# Mutating a nanobody against an Azotobacter phage repressor

The surface this nanobody covers on phage repressor protein C from Azotobacter is a patch of loops, strands and a little helix, where a tryptophan and several prolines lie among acidic and polar residues.

Target sequence: MSTWYEQAKARMRERQISQEQMAERMGVTQGAIGHWLNGRREPKLEVINQMLELLDLPPLVVTAPPAESEETPLVHEGKLEPSAFRRAPMKGIAQLGPDGYWDVLDYADGWVDIPSSDPDAYSLRVRGDSMSPAIRDGWAIWCEPNRDPVSGEYVMVRRTNGQQMVKELLYANSECVSLMSINASYGRLTIPWSEIEHIHPVGGIVPPSKISY

Starting nanobody: EVQLLESGGGEVQPGGSLRLSCAASGFNIIFSNLSWYRQAPGKQREWVSIIYINGSTEYAESVKGRFTISRDNAKNTLYLQMSSLRAEDTAVYYCARKNSGKRPPDYPASYLYWGQGTLVTVKP

Here is the predicted structure of the unmutated complex.
């Protein structure tokens, strides 16, 4: 499918309408028309549709995510990247617990397609706004439990007492793990290894439109 | 690339001692649960011991009280101190890195990465 400005340009050629004539009809400069028709700048939707109407072309509409382009056969495209994509099952819902740590519920529906070779990768739906604006309500995170955590990135930590949390990893040494709260109001937390059941790197954060069912 | 390389195997008399080492590369052992396994000739692989990232340890009943698992995080190395060795301890010993899943440590399917092994022979 050609772009709107390619269609407009073709219809202008068909009808022998110059860029100068279009600019006059629309009340803009010829330079603006040139930028729009060459894809260098995009005008507001109303202006696009004004041009399309003058050319007897259908208007653009704002719609739900484009199932409207046909589709795109998203399934077909999952194999085109150089790295493997993997379906990370939704293992639960992460929400702020009563003691300021996240709780992970044991069930949720769906999955997220992720660029990971970790066969045990999983995802969690985020509930609430305790990590906003970095991670918003209804968003998901995905974790790669078989990879090493990296300083400066987020980790999912489960403590031996059952508490779970998502924090930024500052460092780890032979004695402890030092973490920073994602919400800047809460500061730093250092946990001895004796209190950690597992620590999994967070590989990414995805919006709800990328969660599949 | 993740690699595990065992060393320290050899021949020993009954009642003797050996210390096995497993040098890890491509990952940091402080983030991993690590096990020793062994395989006697003609037998299936048998779990021996695990050390968890929190420092806790578990042992197979057959080695409890005789073997000690430990690690040196600075050297990125896992150890198995074996004492009071018996003929039935003769095997190729492997180190392995456990997946994060909930499966028990005594299931070999819990492990993605294995070393090539080191032979321990307890002479009669």
């Amino acid at each position: 499918m050609s772009t709107w400005y390619e269609q407009a340009k073709a219809r202008m050629r068909e009808r022998q309408i110059s860029q100068e004539q279009m600019a006059e009809r629309m009340g803009v400069t010829q330079g603006a028309i040139g930028h729009w028709l060459n894809g260098r700048r995009e005008p507001k939707l109303e202006v696009i549709n004004q041009m399309l109407e003058l050319l007897d072309l259908p208007p653009l509409v704002v719609t739900a995510p484009p199932a409207e382009s046909e589709e795109t056969p998203l399934v077909h495209e999952g194999k085109l990247e150089p790295s493997a994509f993997r379906r990370a099952p939704m293992k639960g819902i992460a929400q702020l617990g009563p003691d300021g740590y996240w709780d992970v519920l044991d069930y949720a529906d769906g999955w997220v397609d992720i660029p990971s070779s970790d066969p045990d990768a999983y995802s969690l739906r985020v509930r609430g706004d305790s990590m906003s604006p970095a991670i918003r309500d209804g968003w998901a995170i995905w974790c790669e439990p078989n990879r090493d955590p990296v300083s400066g990135e987020y980790v999912m930590v489960r403590r031996t007492n059952g508490q779970q949390m998502v924090k930024e990893l500052l460092y780890a040494n032979s004695e402890c793990v030092s973490l920073m709260s994602i919400n800047a109001s809460y500061g730093r937390l250092t946990i001895p290894w004796s209190e950690i059941e597992h620590i999994h790197p967070v590989g990414g954060i995805v919006p709800p439109s990328k969660i599949s069912y | 690339e993740v690699q595990l390389l065992e060393s320290g195997g050899g021949e020993v008399q009954p009642g003797g001692s050996l210390r096995l080492s497993c040098a890890a590369s491509g990952f940091n052992i402080i983030f991993s649960n690590l096990s020793w396994y062994r395989q006697a000739p003609g037998k299936q692989r048998e779990w021996v011991s695990i050390i968890y990232i929190n420092g806790s340890t578990e042992y197979a009943e057959s080695v409890k009280g005789r073997f000690t698992i430990s690690r040196d995080n600075a050297k990125n190395t896992l150890y198995l101190q074996m004492s009071s060795l018996r003929a039935e301890d003769t095997a190729v010993y492997y180190c392995a890195r456990k997946n994060s899943g909930k499966r028990p440590p005594d299931y070999p399917a819990s492990y993605l990465y294995w070393g090539q092994g080191t032979l321990v022979t307890v002479k009669p």

Residues are numbered sequentially along each chain, not by an antibody scheme; CDR1, CDR2 and CDR3 are the nanobody's binding loops. All structures and binding outcomes here are computed, and none has been measured. Each mutant is built from and compared with the working design, the best one so far.

## 1. R97K

Binder Arg97, in CDR3, becomes lysine. What happens?

Prediction: R97K is an equivalent predicted binder, and the working design stays. Arginine forms a salt bridge with target Asp148 and a hydrogen bond to the backbone of target Asn146, whereas lysine only grazes Asn146. Those polar bonds apparently bring little net benefit.

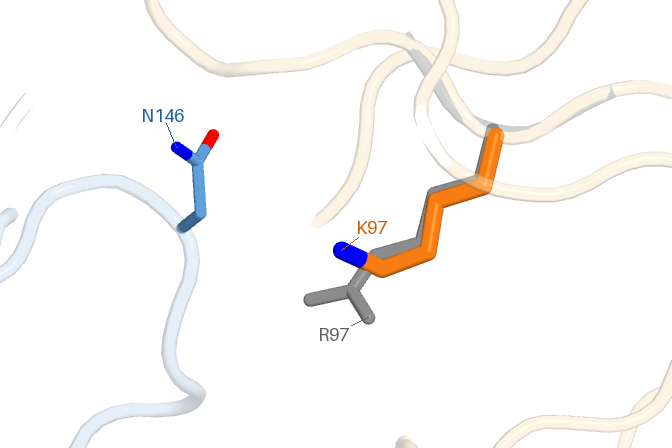
R97K near target Asn146, with the old binder laid onto the new pose; the old side chain is gray, the new one orange and target residues blue. Only one of the repeated predictions is pictured each time, with dashes for its possible hydrogen bonds; the discussion ignores those that don't recur across predictions.

## 2. I53Y

What follows when tyrosine replaces binder Ile53 in CDR2?

Prediction: I53Y is a far poorer predicted binder and is dropped. Isoleucine rests against target Trp193, Glu197 and His198, while the mutant cannot be placed reliably on the target. The larger ring may not fit a space that suits a compact, branched side chain.

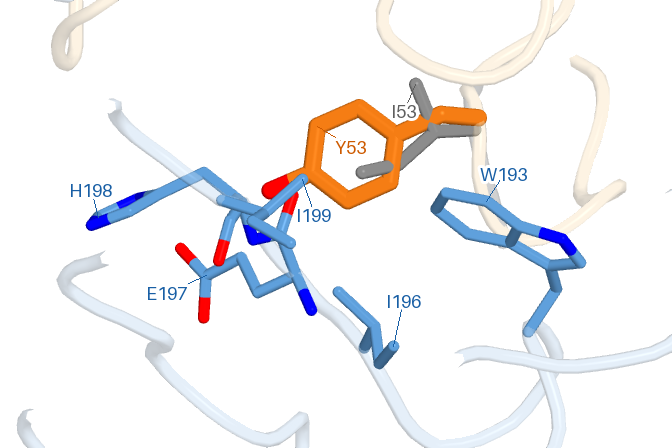
I53Y laid onto the earlier pose, with target Trp193, Glu197 and His198.

## 3. F31S

How does the design fare with serine in place of its CDR1 residue Phe31?

Prediction: F31S makes a much poorer predicted binder, so Phe31 stays. The ring lies against target Asp148, Pro149, Ala172 and Trp193; with serine, no dependable complex emerges. A small polar side chain probably cannot cover this largely nonpolar patch.

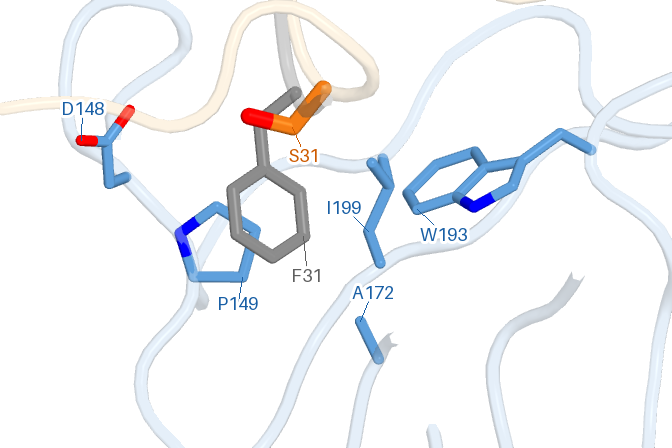
F31S with target Asp148, Pro149, Ala172 and Trp193.

## 4. I30D

Next door in CDR1, binder Ile30 becomes aspartate. What is the effect?

Prediction: I30D is a far poorer predicted binder and is set aside. Isoleucine touches target Ala172 and Trp193, and the mutant's placement is uncertain. A likely reason is the cost of stripping water from a charged group beside nonpolar residues.

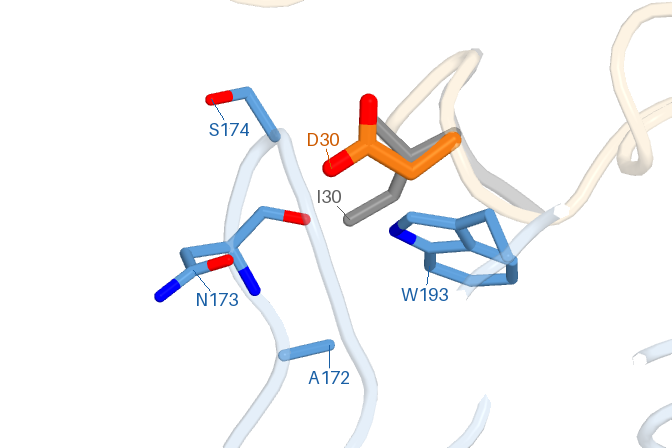
I30D with target Ala172, Asn173, Ser174 and Trp193.

## 5. R97F

What if binder Arg97 becomes phenylalanine?

Prediction: R97F is a better predicted binder and becomes the working design. Phenylalanine gives up the bonds to target Asn146 and Asp148 and finds no lasting partner.

Contacts shift elsewhere. Binder Asn28 trades its backbone hydrogen bond to target Asp148 for contact with target Val61. Binder Asn54 and Asn73 gain hydrogen bonds to the target backbone at Ile196 and Ser174, respectively, while binder Phe31 loses touch with target Asp148 and Ala172. The gain may come from this resettling of the nanobody.

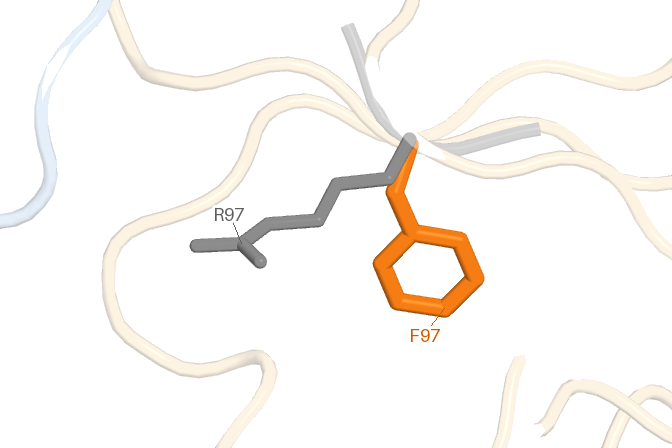
R97F with the old binder laid onto the new pose and no target residue close enough to draw.

## 6. F97R+G101L

In CDR3, binder Phe97 returns to arginine and Gly101 becomes leucine. How does the pair compare?

Prediction: F97R+G101L is a better predicted binder, and both mutations are carried forward. Arg97 recovers its bonds to target Asn146 and Asp148. Gly101 only brushes target Pro145 and His200, but leucine sits against target Tyr122, His198 and His200. Binder Asn28 regains its bond to target Asp148 and binder Leu112 meets target Pro119, while the new hydrogen bonds from binder Asn54 and Asn73 disappear.

This mutant differs from the start only by G101L, so leucine accounts for the advance over the start, plausibly by covering ring surfaces that glycine leaves bare.

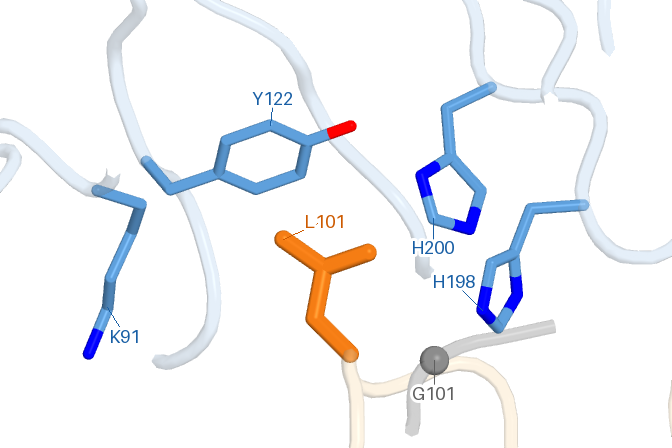
G101L with target Lys91, Tyr122, His198 and His200, the old binder laid onto the new pose.

## 7. F31R+Y113R

What comes of putting arginine at both binder Phe31 in CDR1 and Tyr113 in CDR3?

Prediction: F31R+Y113R is a much poorer predicted binder and is not kept. In the working design, Phe31 contacts target Val61, Asp148, Pro149, Ala172 and Trp193, while Tyr113 hardly reaches target Asn146. The mutant has no reliable placement. Losing Phe31 is the likelier cause, given F31S, but the two effects are not separated.

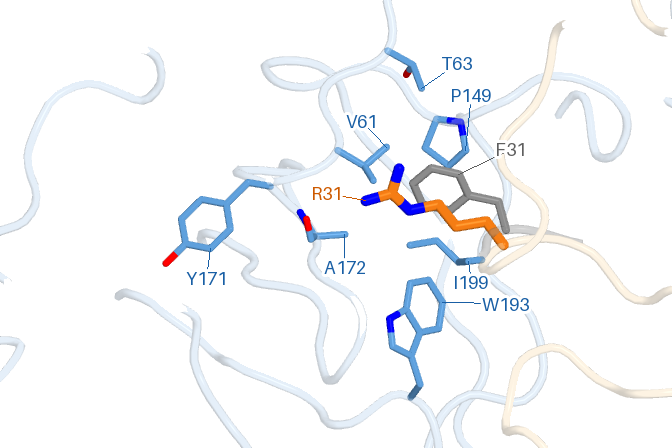
F31R laid onto the earlier pose, with target Val61, Pro149, Ala172 and Trp193.

## 8. I30L+N54I

Binder Ile30 becomes leucine, and Asn54 in CDR2 becomes isoleucine. What results?

Prediction: I30L+N54I yields a far poorer predicted binder, and neither mutation is retained. Ile30 lies against target Val61 and Trp193, and Asn54 against target Ser194; the mutant's contacts are too uncertain to read. Altered branching at position 30, lost polarity at 54, or both could be responsible.

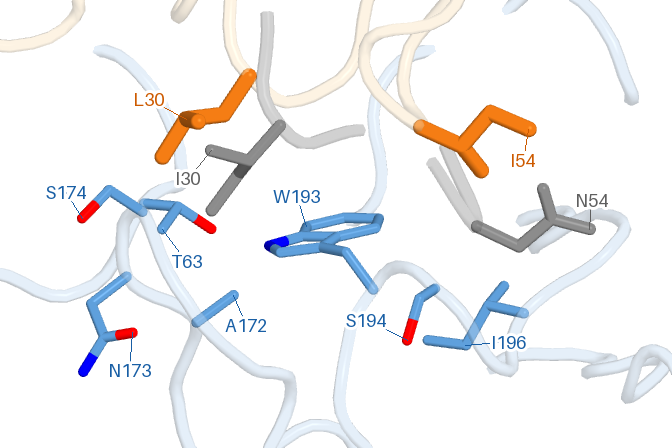
I30L+N54I with target Ala172, Trp193, Ser194 and Ile196.

## 9. F31L

How does leucine compare with phenylalanine at binder position 31?

Prediction: F31L is a far poorer predicted binder, so Phe31 remains. The ring's contacts around target Pro149 and Trp193 give way to a complex that cannot be modelled with confidence. Alongside F31S, this suggests that nonpolar character is not enough and that the ring's size and flatness matter.

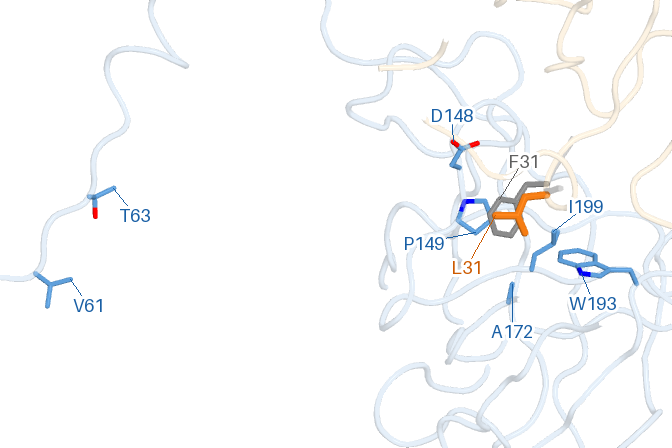
F31L with target Val61, Asp148, Pro149, Ala172 and Trp193.

## 10. L101Y

What does tyrosine do in place of binder Leu101?

Prediction: With L101Y, the nanobody is a much poorer predicted binder, and leucine stays. Tyrosine keeps the contacts with target Tyr122, His198 and His200 and adds Pro145. Binder Asn99 also gains a backbone hydrogen bond to target Asn146. However, binder Lys102 now lies near target Lys91, and binder Leu112 leaves target Pro119. The bulkier residue may displace the loop, with repulsion between the lysines helping to outweigh the added contacts.

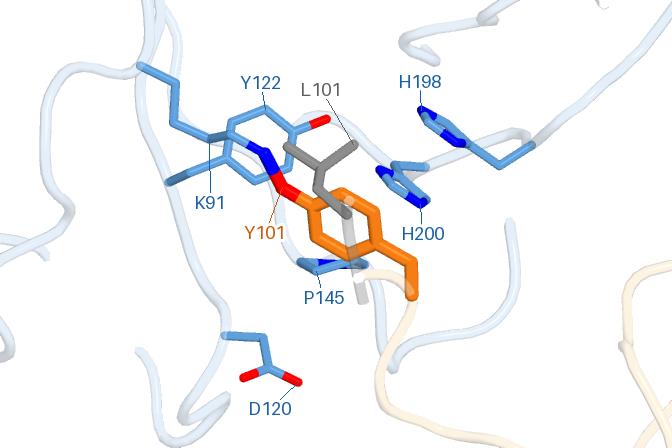
L101Y with target Lys91, Tyr122, Pro145, His198 and His200.

## 11. N54H+N99T

Binder Asn54 becomes histidine, and Asn99 in CDR3 becomes threonine. How does this mutant fare?

Prediction: N54H+N99T is a poorer predicted binder and is discarded. Histidine keeps the contact with target Ser194 and adds Thr160 and Ile196. Asn99 rests on target Pro145, hydrogen-bonds to that residue's backbone, and uses its own backbone to bond with target His200; threonine instead touches target Asp120. Binder Leu101 also loses target Tyr122. These CDR3 losses may explain the decline, although neither mutation is tested alone.

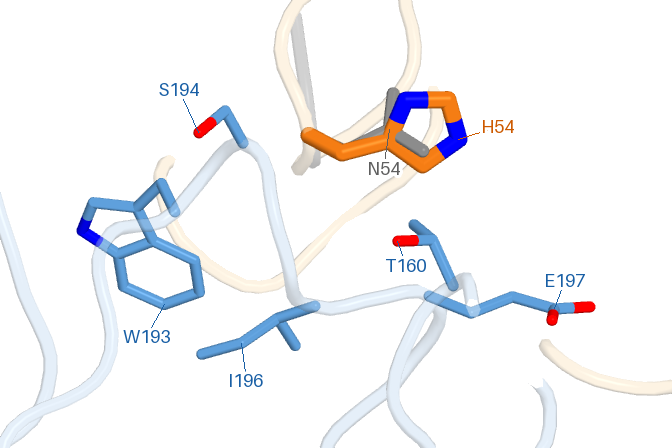
N54H with target Thr160, Ser194 and Ile196.

## 12. P104D

What happens when binder Pro104, in CDR3, becomes aspartate?

Prediction: P104D is a better predicted binder and takes over as the working design. Neither residue makes a persistent contact with the target, so the contacts do not explain the gain. A change in the loop's flexibility or charge is one possibility.

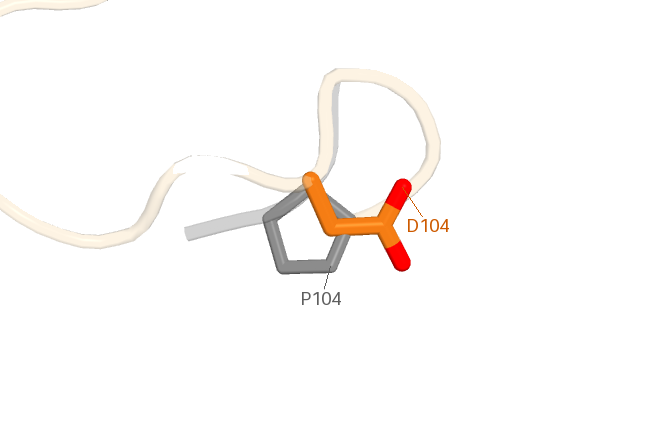
P104D, with no target residue near enough to be drawn.

## 13. N54T

What is the effect of threonine at binder Asn54?

Prediction: N54T is a comparable predicted binder, and Asn54 stays. Both side chains touch target Ser194, suggesting that either small polar residue serves here.

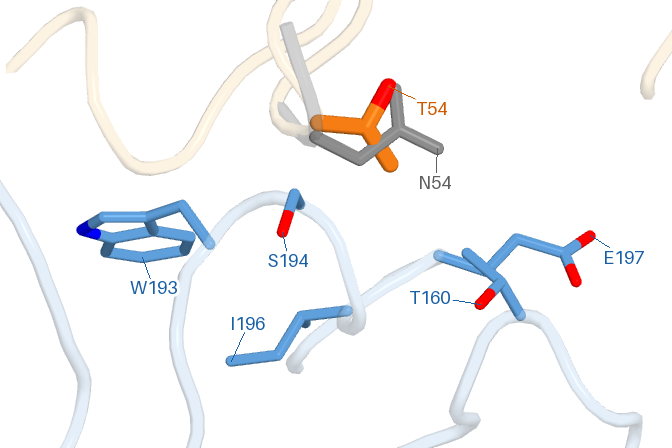
N54T with target Thr160, Trp193, Ser194 and Ile196.

## 14. N99R

How does the design respond when its Asn99 becomes arginine?

Prediction: N99R leaves predicted binding about the same and is not adopted. Arginine exchanges the bonds to target Pro145 and His200 for a salt bridge with target Asp120. Binder Ser100 meanwhile leaves Asp120, settles against Pro145 and hydrogen-bonds to target Asn146 and His200. The neighbors roughly swap partners, which may explain the even result.

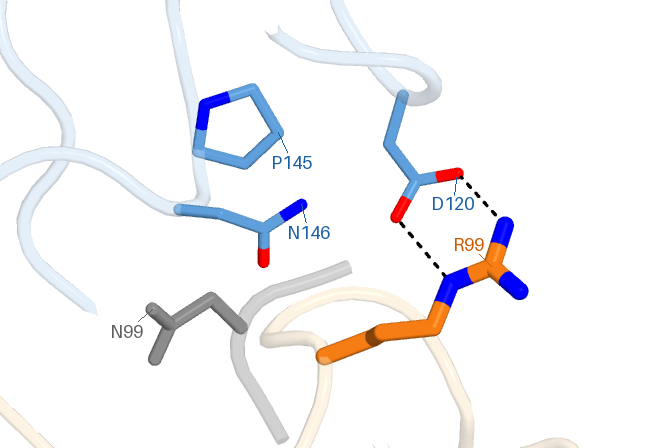
N99R with target Asp120, Pro145 and Asn146.

## 15. N28L+K102Y

Binder Asn28 in CDR1 becomes leucine, and Lys102 in CDR3 becomes tyrosine. What follows?

Prediction: N28L+K102Y is about as good a predicted binder as the working design, which stands. Position 28 loses contact with target Val61 but keeps its hydrogen bond to target Asp148, made through the binder's backbone. Neither residue at 102 engages the target consistently, and binder Ile53 loses target His198. Together these changes seem to matter little.

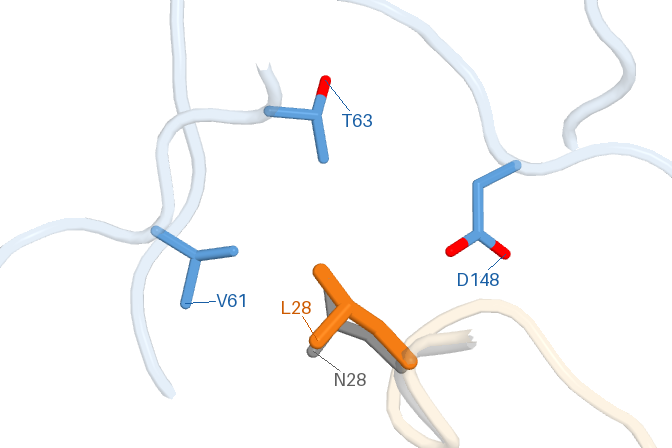
N28L with target Val61, Thr63 and Asp148.

## 16. N28K+N99Y

What if binder Asn28 becomes lysine and Asn99 becomes tyrosine?

Prediction: N28K+N99Y is a far poorer predicted binder and is dropped. Lys28 keeps the backbone bond to target Asp148 but loses target Val61. Tyr99 lies against target Asp120 and Asn146, giving up the bonds to Pro145 and His200. Binder Phe31, Ile53 and Ser100 lose target Val61, His198 and Asp120, respectively, although binder Leu101 gains contact with target His200. Loosening across all three loops may be the cause, but it cannot be assigned to either mutation.

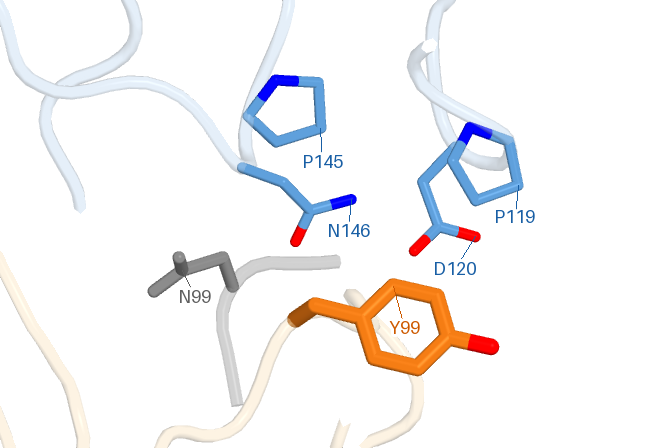
N99Y with target Pro119, Asp120, Pro145 and Asn146.

## 17. R103T

Binder Arg103, in CDR3, becomes threonine. What is the outcome?

Prediction: R103T is a similar predicted binder, so Arg103 stays. Arginine forms a salt bridge with target Glu197, whereas threonine has no stable partner. The bridge seems dispensable, perhaps because water solvates the separated charges about as well.

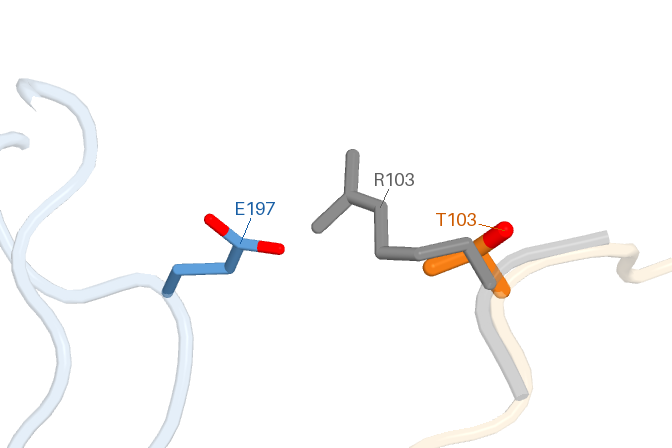
R103T with target Glu197.

## The final design

The best design overall carries G101L+P104D. It is a far better predicted binder than the start, and its interface is modelled with confidence.

Final nanobody: EVQLLESGGGEVQPGGSLRLSCAASGFNIIFSNLSWYRQAPGKQREWVSIIYINGSTEYAESVKGRFTISRDNAKNTLYLQMSSLRAEDTAVYYCARKNSLKRDPDYPASYLYWGQGTLVTVKP

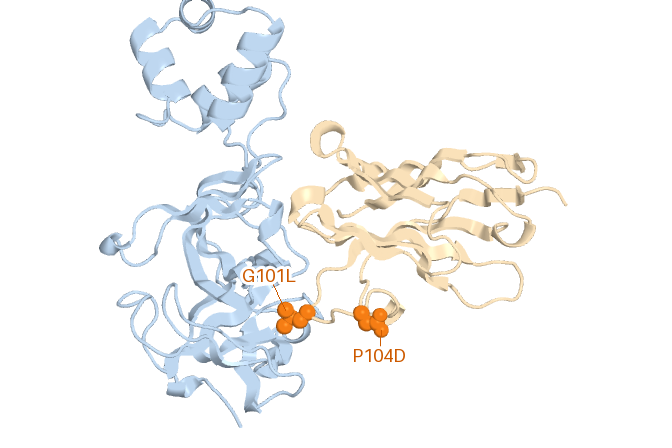
The whole final complex, with the target pale blue, the binder pale orange and side chains that differ from the start as orange spheres.

## What this target wants from a binder

The predictions favor a nonpolar cluster around target Trp193: phenylalanine at binder position 31, with isoleucine at 30 and 53. They also favor leucine at binder position 101, which in the final model rests against target Lys91 and Tyr122, and aspartate at 104, for reasons the contacts do not reveal.

The polar contacts look more adaptable. The salt bridges of binder Arg97 and Arg103 can each be lost without a predicted penalty, position 54 accepts asparagine or threonine, and position 99 accepts asparagine or arginine.

The predictions disfavor replacing binder Phe31, even with leucine, putting aspartate at 30, or enlarging 53 or 101 to tyrosine. I30L+N54I, N54H+N99T and N28K+N99Y are also disfavored, though only their effects as pairs are known.